Sequence changes in an antibody Fv against a DUF370 domain-containing protein

Target, a DUF370 domain-containing protein from Clostridiaceae bacterium: MAMYVNIGADIVMSAKNIIGVFDLDLLSAESVQPTNLKLLKMYEDSGFLHIIGDKIPRMAVLTLTGVWLSPLSPETLRQRLEKS

Starting Fv, numbered sequentially along each chain: VH: EVQLQESGPSLVKPSQTLSLTCSVTGDSVTSTYWSWIRKFPGNKLEYMGYIYYDGYTYYHPSLKSRISITRDTSKNQHYLQLSSVTTEDTATYYCANSGFDYWGEGTLVTVSA VL: DIVLTQSPATLSVTPGDSVSLSCRASQSVRVFLHWYQQKSHESPRLLIKYASLLESGIPSRFSGSGSGTDFTLSINSVETEDFGMYFCQQSLTLPKTFGGGTKLEIK

Folding the sequences together gives this model.
Amino acid sequence: MAMYVNIGADIVMSAKNIIGVFDLDLLSAESVQPTNLKLLKMYEDSGFLHIIGDKIPRMAVLTLTGVWLSPLSPETLRQRLEKS
Amino acid sequence: EVQLQESGPSLVKPSQTLSLTCSVTGDSVTSTYWSWIRKFPGNKLEYMGYIYYDGYTYYHPSLKSRISITRDTSKNQHYLQLSSVTTEDTATYYCANSGFDYWGEGTLVTVSA
Amino acid sequence: DIVLTQSPATLSVTPGDSVSLSCRASQSVRVFLHWYQQKSHESPRLLIKYASLLESGIPSRFSGSGSGTDFTLSINSVETEDFGMYFCQQSLTLPKTFGGGTKLEIK
């Protein structure tokens, strides 16, 4: 496992801080929306929802410092974690 | 609850710097993002940028050369500076918290010779 | 920048009517679309977060729906206090952007 990983838009963090990665399309799917919407609102209201850049995000990265909306795919991040 | 109040001069001459203060009061919520938004005549809203609790800032690309957002945590205040203003900067300026559920009352700034 | 286009620009209605306001995004914003009301001489008031979550204290006659690029704010049985401007806003990408607004006015 890499000590540090770029999670998109030149945001680098310790891999130990990553709790989970979620496909943003699946997280937004209507069948699970009410719970996910409330969770997103909770993170936003506390100031722990982070938008990394101007590109359309593809994943949400749950970390010790909050949720990061990244343009990388979950598969790309997984590959980066494996290669280092 | 959280209350926000903008203050500063209501009239600024072209080429000068517009300077506004957002004062935050009320129960403790530590919003970690503080934003500035302006509303032009004709009801167009523009997001100007934010300051994060660690001092990191984001600025709208169209304003990046002219804008500065800073803070004084000991006073619970955030500041907007917009340099080299023109009449197109005439707007009502608001500050808001992370989720935009709390807004200041807004302050009209007119840029006029 | 993601452009949000609101329609119609003006809705003239009688109290008691039910209305729908449209917001269309130039790119998918998924569910990161929020609705605000602004009355004359007041600050914007958050109504709906994430397309469909009604904010605390907002009357249940307000509801929101949609995802992706097409969003709707519905007001069931408009009351006199509902007249004013309505804005949508996206928070998926920076810069955050607002729609041009819909004015809800008395007929």
């Amino acid at each position: 496992m890499a000590m540090y990983v770029n999670i998109g838009a030149d945001i680098v963090m310790s891999a130990k801080n990553i709790i989970g990665v979620f496909d943003l399309d699946l997280l937004s799917a209507e069948s699970v929306q009410p719970t996910n919407l409330k969770l997103l609102k909770m993170y936003e209201d506390s100031g722990f929802l982070h938008i990394i850049g101007d590109k359309i995000p593809r994943m949400a990265v749950l970390t010790l410092t909050g949720v990061w909306l990244s343009p990388l795919s979950p598969e790309t991040l997984r590959q980066r974690l494996e290669k280092s | 609850e959280v209350q926000l109040q903008e203050s500063g001069p209501s009239l600024v001459k072209p080429s000068q710097t517009l300077s506004l203060t957002c004062s935050v009061t009320g129960d403790s919520v530590t919003s970690t993002y503080w934003s500035w938004i302006r509303k032009f005549p004709g009801n167009k809203l523009e997001y100007m940028g934010y300051i994060y609790y660690d001092g990191y800032t984001y600025y709208h690309p169209s304003l990046k050369s002219r804008i500065s957002i800073t803070r004084d945590t000991s006073k619970n205040q955030h500041y907007l500076q917009l340099s080299s203003v023109t009449t197109e900067d005439t707007a009502t300026y608001y500050c808001a918290n992370s989720g935009f559920d709390y807004w200041g009352e807004g302050t009209l700034v007119t840029v006029s010779a | 920048d993601i452009v949000l286009t609101q329609s119609p620009a003006t809705l003239s209605v009688t109290p008691g009517d039910s209305v729908s306001l449209s917001c269309r995004a130039s790119q998918s914003v998924r569910v990161f679309l929020h609705w605000y009301q602004q009355k004359s001489h007041e600050s914007p008031r958050l109504l709906i977060k994430y397309a469909s979550l009604l904010e605390s204290g907002i009357p249940s006659r307000f509801s929101g729906s949609g995802s992706g690029t097409d969003f709707t704010l519905s007001i069931n049985s408009v009351e006199t206090e509902d007249f004013g401007m309505y804005f949508c806003q996206q928070s998926l990408t920076l810069p955050k952007t607002f729609g041009g607004g819909t004015k809800l006015e008395i007929k």

The structures and the effects of every change were computed predictions, not measurements.

Trial 1. VL S52D and VL E55L, both in CDR-L2, were predicted to diminish binding sharply. In the starting design, VL Ser52 had grazed target Leu37 and VL Glu55 had formed a salt bridge with target Lys41. The variant could not be placed reliably on the target, and the two effects could not be separated. The starting design remained the parent sequence.

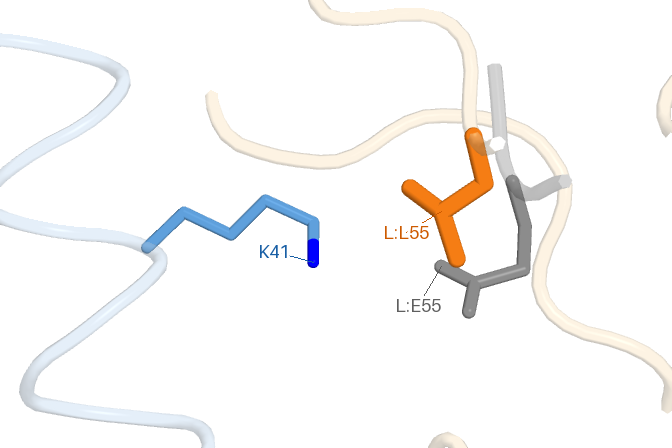
VL E55L beside target Lys41, with the old side chain gray, the new one orange and the target blue. Here and below, any dashes link polar atoms that lie close in one sampled model; the text follows the consensus of the predictions, so the two can differ.

Trial 2. VH S98D with VL V31I gave a large predicted loss and was dropped. VH Ser98 in CDR-H3 had lain near target Glu44 and Gly47, while VL Val31 in CDR-L1 had rested against target Ser28 and Leu37. No dependable complex emerged. Repulsion between the new aspartate and target Glu44 was one possible cause, and crowding by the larger isoleucine another.

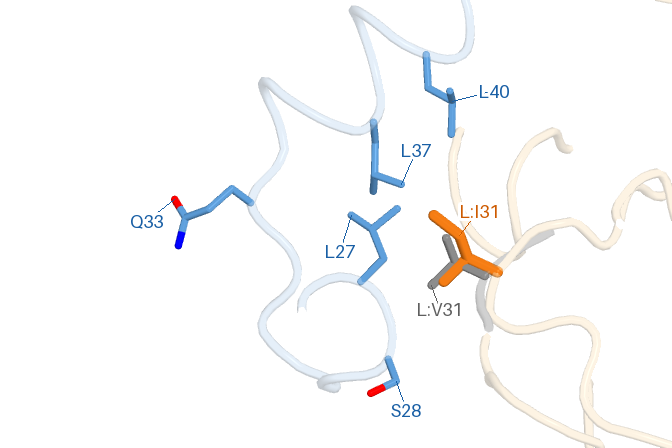
VL V31I with target Leu27, Ser28, Gln33, Leu37 and Leu40.

Trial 3. VL L92I in CDR-L3 improved predicted binding and entered the parent sequence. Both side chains lay against Pro57 in a target loop, so the contacts did not explain the gain. Isoleucine, which branches closer to the backbone, may have fitted the proline ring better.

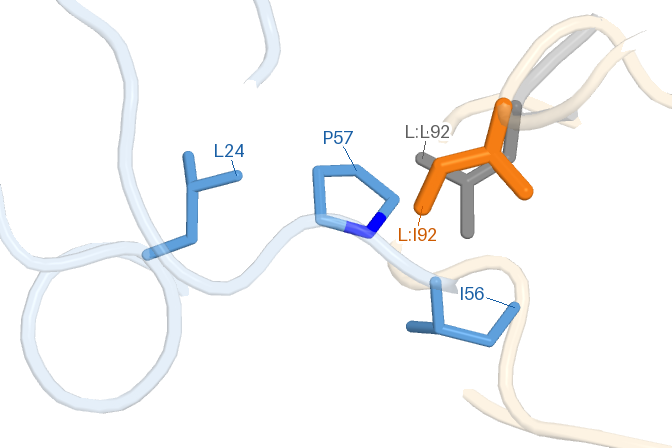
VL L92I with target Leu24, Ile56 and Pro57.

Trial 4. VL R30K in CDR-L1 left predicted binding essentially unchanged, and arginine stayed. Lysine preserved the salt bridge to target Asp25, the packing against target Leu24 and the hydrogen bond to the backbone of target Pro57. It gave up a hydrogen bond to that leucine's backbone and some packing with the aspartate. Either long, positive side chain apparently served.

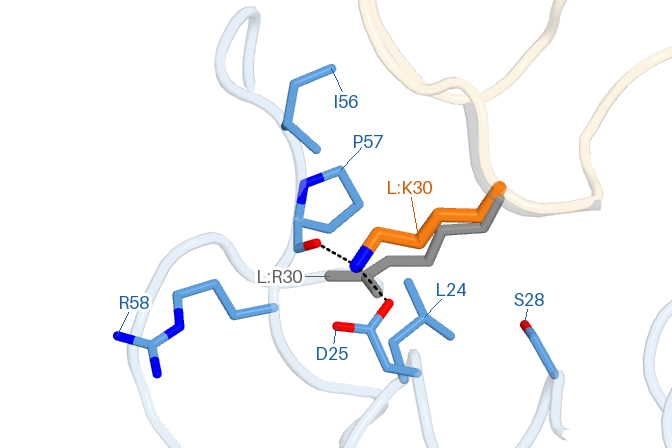
VL R30K with target Leu24, Asp25 and Pro57.

Trial 5. The predicted effect of VH Y33F in CDR-H1 was negative, and it was not kept. Tyrosine had contacted target Gly47 and His50 and hydrogen-bonded to the histidine, which sits in a strand. Phenylalanine retained only the glycine contact, suggesting that the hydroxyl held the ring against the histidine.

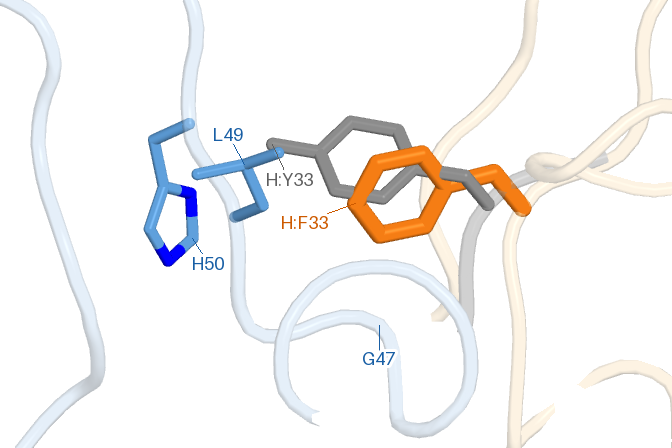
VH Y33F with target Gly47, Leu49 and His50.

Trial 6. VL R30I was predicted to diminish binding and was discarded. Isoleucine still touched target Leu24, but the salt bridge to target Asp25 and both hydrogen bonds to the target backbone disappeared. Together with the lysine result, this suggested that the position needed charge and polar reach beyond hydrophobic contact.

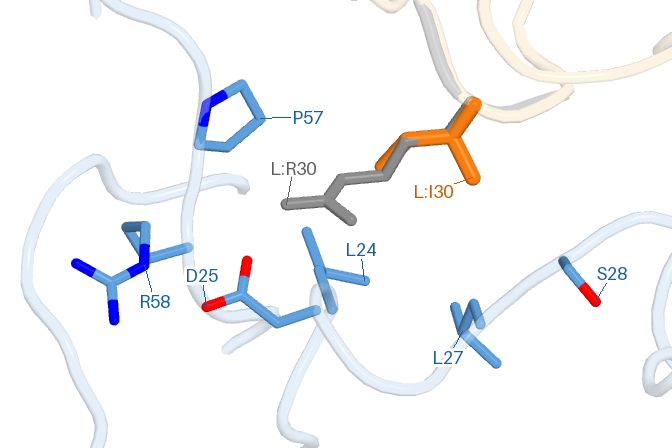
VL R30I with target Leu24, Asp25 and Pro57.

Trial 7. VH Y52N in CDR-H2 was about neutral for predicted binding, so the parent sequence stood. Tyrosine had leaned on target His50 and hydrogen-bonded to the backbone of target Gly47, whereas asparagine made no consistent contact. Two new interactions may have compensated: VH Tyr53 met target His50, and VH Ser98 hydrogen-bonded to the backbone of target Glu44.

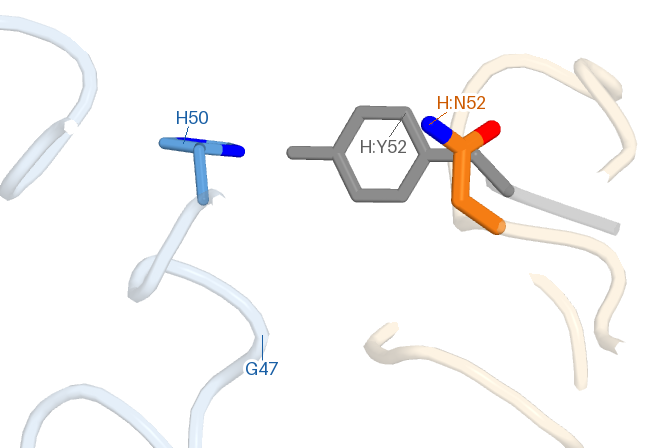
VH Y52N with target Gly47 and His50.

Trial 8. With VH S98L, predicted binding was little changed, and serine was retained. Serine had only brushed target Glu44, Asp45 and Gly47. Leucine settled against the glutamate and glycine, but VH Tyr33 lost its own contact with that glycine. The site seemed to accept a larger neutral residue by trading one contact for another.

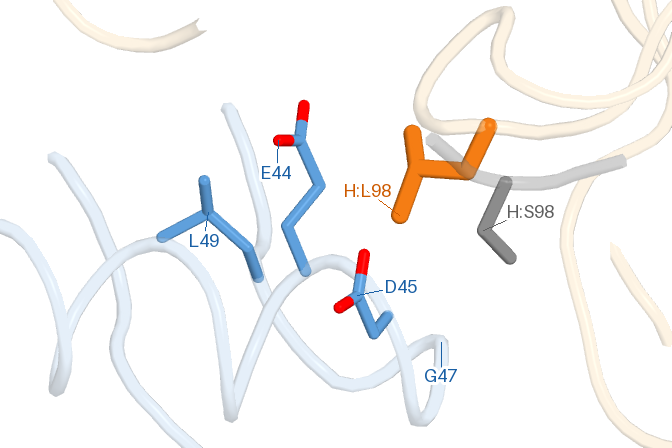
VH S98L with target Glu44, Asp45, Gly47 and Leu49.

Trial 9. VL S52L with VL S91G produced a predicted gain, and both joined VL L92I in the parent sequence. VL Leu52 packed against Leu37 on a target helix, which serine had scarcely reached. In CDR-L3, VL Gly91 remained as marginal to target Ile51 as serine had been. The added hydrophobic contact was a plausible explanation, but neither change was tested alone.

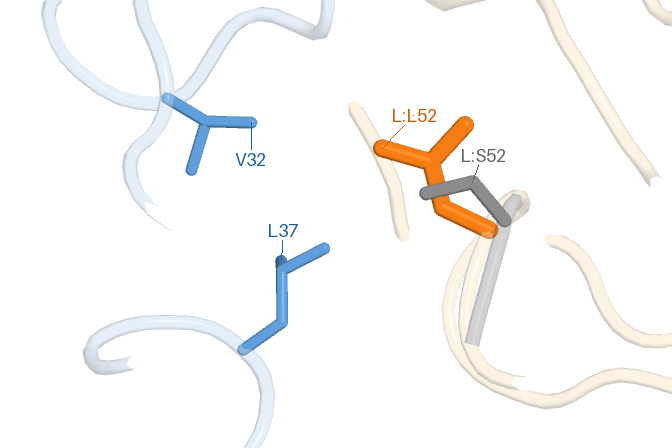
VL S52L with target Val32 and Leu37.

Trial 10. Predicted binding was reduced by VH Y33F with VH G99A, and neither was adopted. VH Phe33 again lacked the contacts with target His50. In CDR-H3, VH Ala99 pressed against target Glu44 and Asp45, which glycine had only skirted. VH Ser98 gained a hydrogen bond to the backbone of target Glu44, while VL Phe32 lost contact with target Leu40. The missing hydroxyl could have accounted for the loss, leaving alanine's contribution unclear.

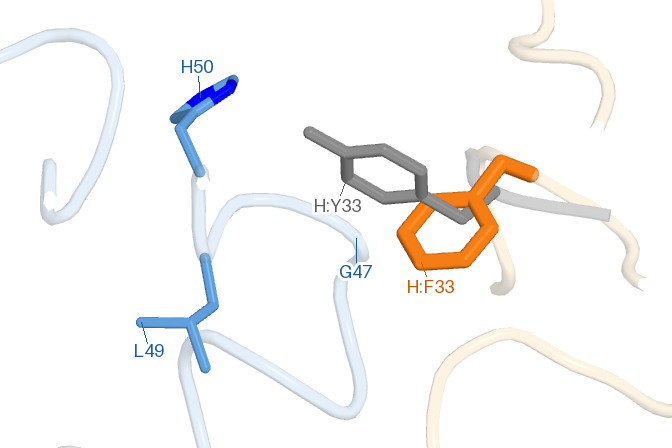
VH Y33F with target Gly47, Leu49 and His50.

Trial 11. VH S98R had a strongly negative predicted effect and was set aside. Unlike the lightly engaged serine, arginine lay along target Glu44 and hydrogen-bonded to the backbone of target Leu49, yet it formed no salt bridge. Elsewhere, VH Tyr33 lost its packing with target His50, VL Val31 its contact with target Leu27, and VL Ser67 its hydrogen bond to the backbone of target Ala29. Since leucine had been tolerated, arginine's extra length or charge may have shifted the whole Fv.

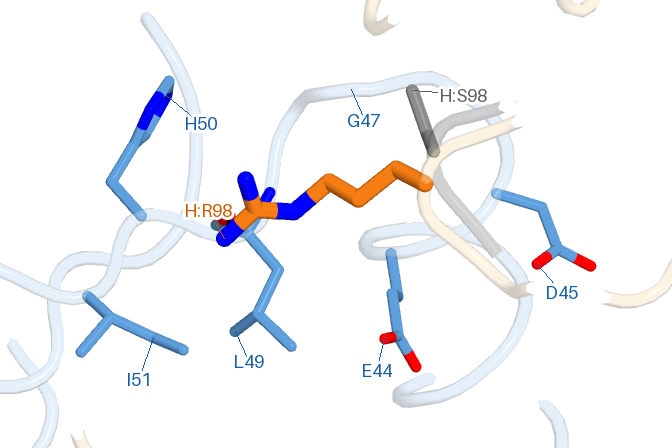
VH S98R with target Glu44, Asp45, Gly47 and Leu49.

Trial 12. VH Y33F, now alone on the current parent sequence, brought another predicted loss, and tyrosine stayed. The hydrogen bond and packing with target His50 vanished, and a new contact between VL Ile92 and target Ile56 did not make up for them. The loss in trial 10 therefore did not require VH G99A.

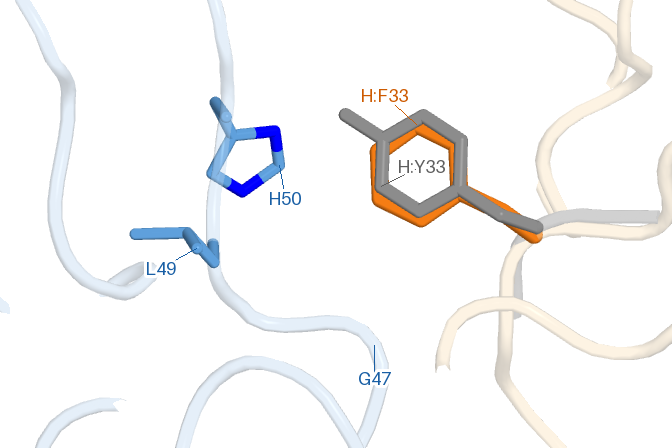
VH Y33F with target Gly47, Leu49 and His50.

Trial 13. VL K96N in CDR-L3 was predicted to diminish binding greatly and was not carried forward. Lysine had only skimmed target Glu44 and Ile51, and asparagine stayed near the isoleucine alone. VL Ile2 and VL Gln27 lost target Ile56, while VL Ile92 gained it and VH Thr32 gained packing with target Gly47. These shifts did not readily explain so large a loss. Lysine may have attracted the glutamate from a distance or supported the neighboring binder loops.

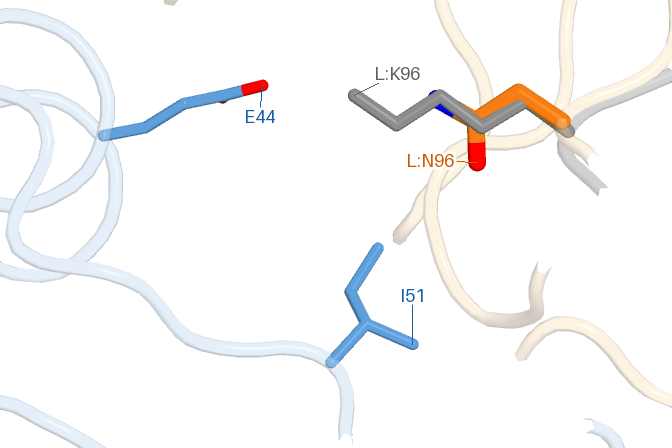
VL K96N with target Glu44 and Ile51.

Trial 14. VL E55L by itself left predicted binding about level and was not adopted. The salt bridge to target Lys41 gave way to nonpolar contact with the same residue, and VL Phe32 lost target Leu40. The bridge thus appeared replaceable. This cast suspicion on VL S52D in trial 1, where a charge was introduced beside hydrophobic target Leu37, although the parent sequence had since changed.

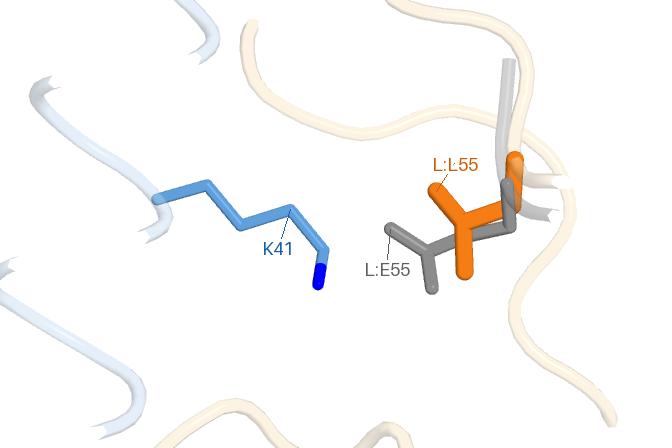
VL E55L beside target Lys41.

Trial 15. VH S31R in CDR-H1 had no clear predicted effect, and serine remained. Serine had bordered target Asp45 and Ser46, while arginine bordered target Ser46 and Gly47 and made no salt bridge. VL Val31 lost target Leu27 and VL Ser67 lost its hydrogen bond to target Ala29. The same two contacts had disappeared in trial 11, so they were unlikely to explain that loss by themselves.

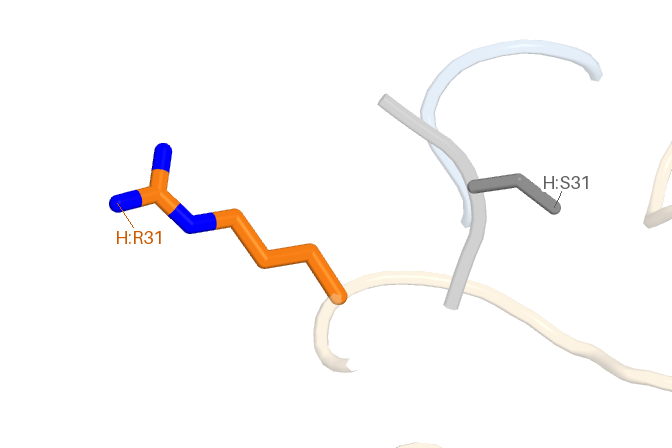
VH S31R, with the old binder laid onto the new pose and no target residue close enough to draw.

Trial 16. VH Y33E with VL F32K caused a large predicted loss, and both were dropped. VH Tyr33 had engaged target Gly47 and His50, and VL Phe32 in CDR-L1 had covered target Leu40 and Leu69. The variant had no trustworthy pose. Replacing either ring with a charge could have been costly, especially beside the leucines, but the changes were not separated.

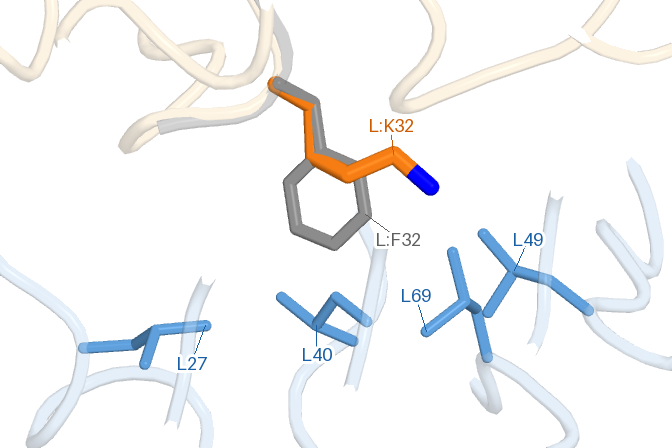
VL F32K laid onto the earlier design's pose, with target Leu27, Leu40, Leu49 and Leu69.

The best design came from trial 9 and carried VL S52L, VL S91G and VL L92I. Its predicted binding was greatly improved over the start, and its modelled interface was moderately confident.

Final Fv: VH: EVQLQESGPSLVKPSQTLSLTCSVTGDSVTSTYWSWIRKFPGNKLEYMGYIYYDGYTYYHPSLKSRISITRDTSKNQHYLQLSSVTTEDTATYYCANSGFDYWGEGTLVTVSA VL: DIVLTQSPATLSVTPGDSVSLSCRASQSVRVFLHWYQQKSHESPRLLIKYALLLESGIPSRFSGSGSGTDFTLSINSVETEDFGMYFCQQGITLPKTFGGGTKLEIK

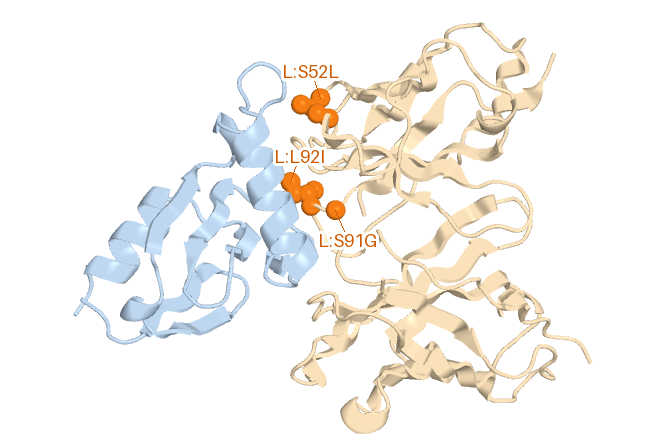
The final complex, with the target pale blue, the binder pale orange and the side chains that differ from the start as orange spheres.

The predictions favored hydrophobic cover for the target's nonpolar surface: VL Val31, Tyr50, Leu52 and Leu53 around target Leu37, VL Phe32 over target Leu40 and Leu69, and VL Ile92 on target Pro57. Among polar contacts, they favored tyrosine at VH 33 for target His50, arginine or lysine at VL 30 for target Asp25, and lysine at VL 96 near target Glu44. VL Lys49 and VL Tyr50 also engaged that glutamate but were never varied. VH 31, VH 52 and VL 55 each tolerated the one substitute tried, and VH 98 accepted serine or leucine.

The predictions argued against phenylalanine at VH 33, isoleucine at VL 30, asparagine at VL 96 and arginine at VH 98. Aspartate at VH 98 or VL 52, glutamate at VH 33 and lysine at VL 32 also looked worth avoiding, though each was tested only alongside another change.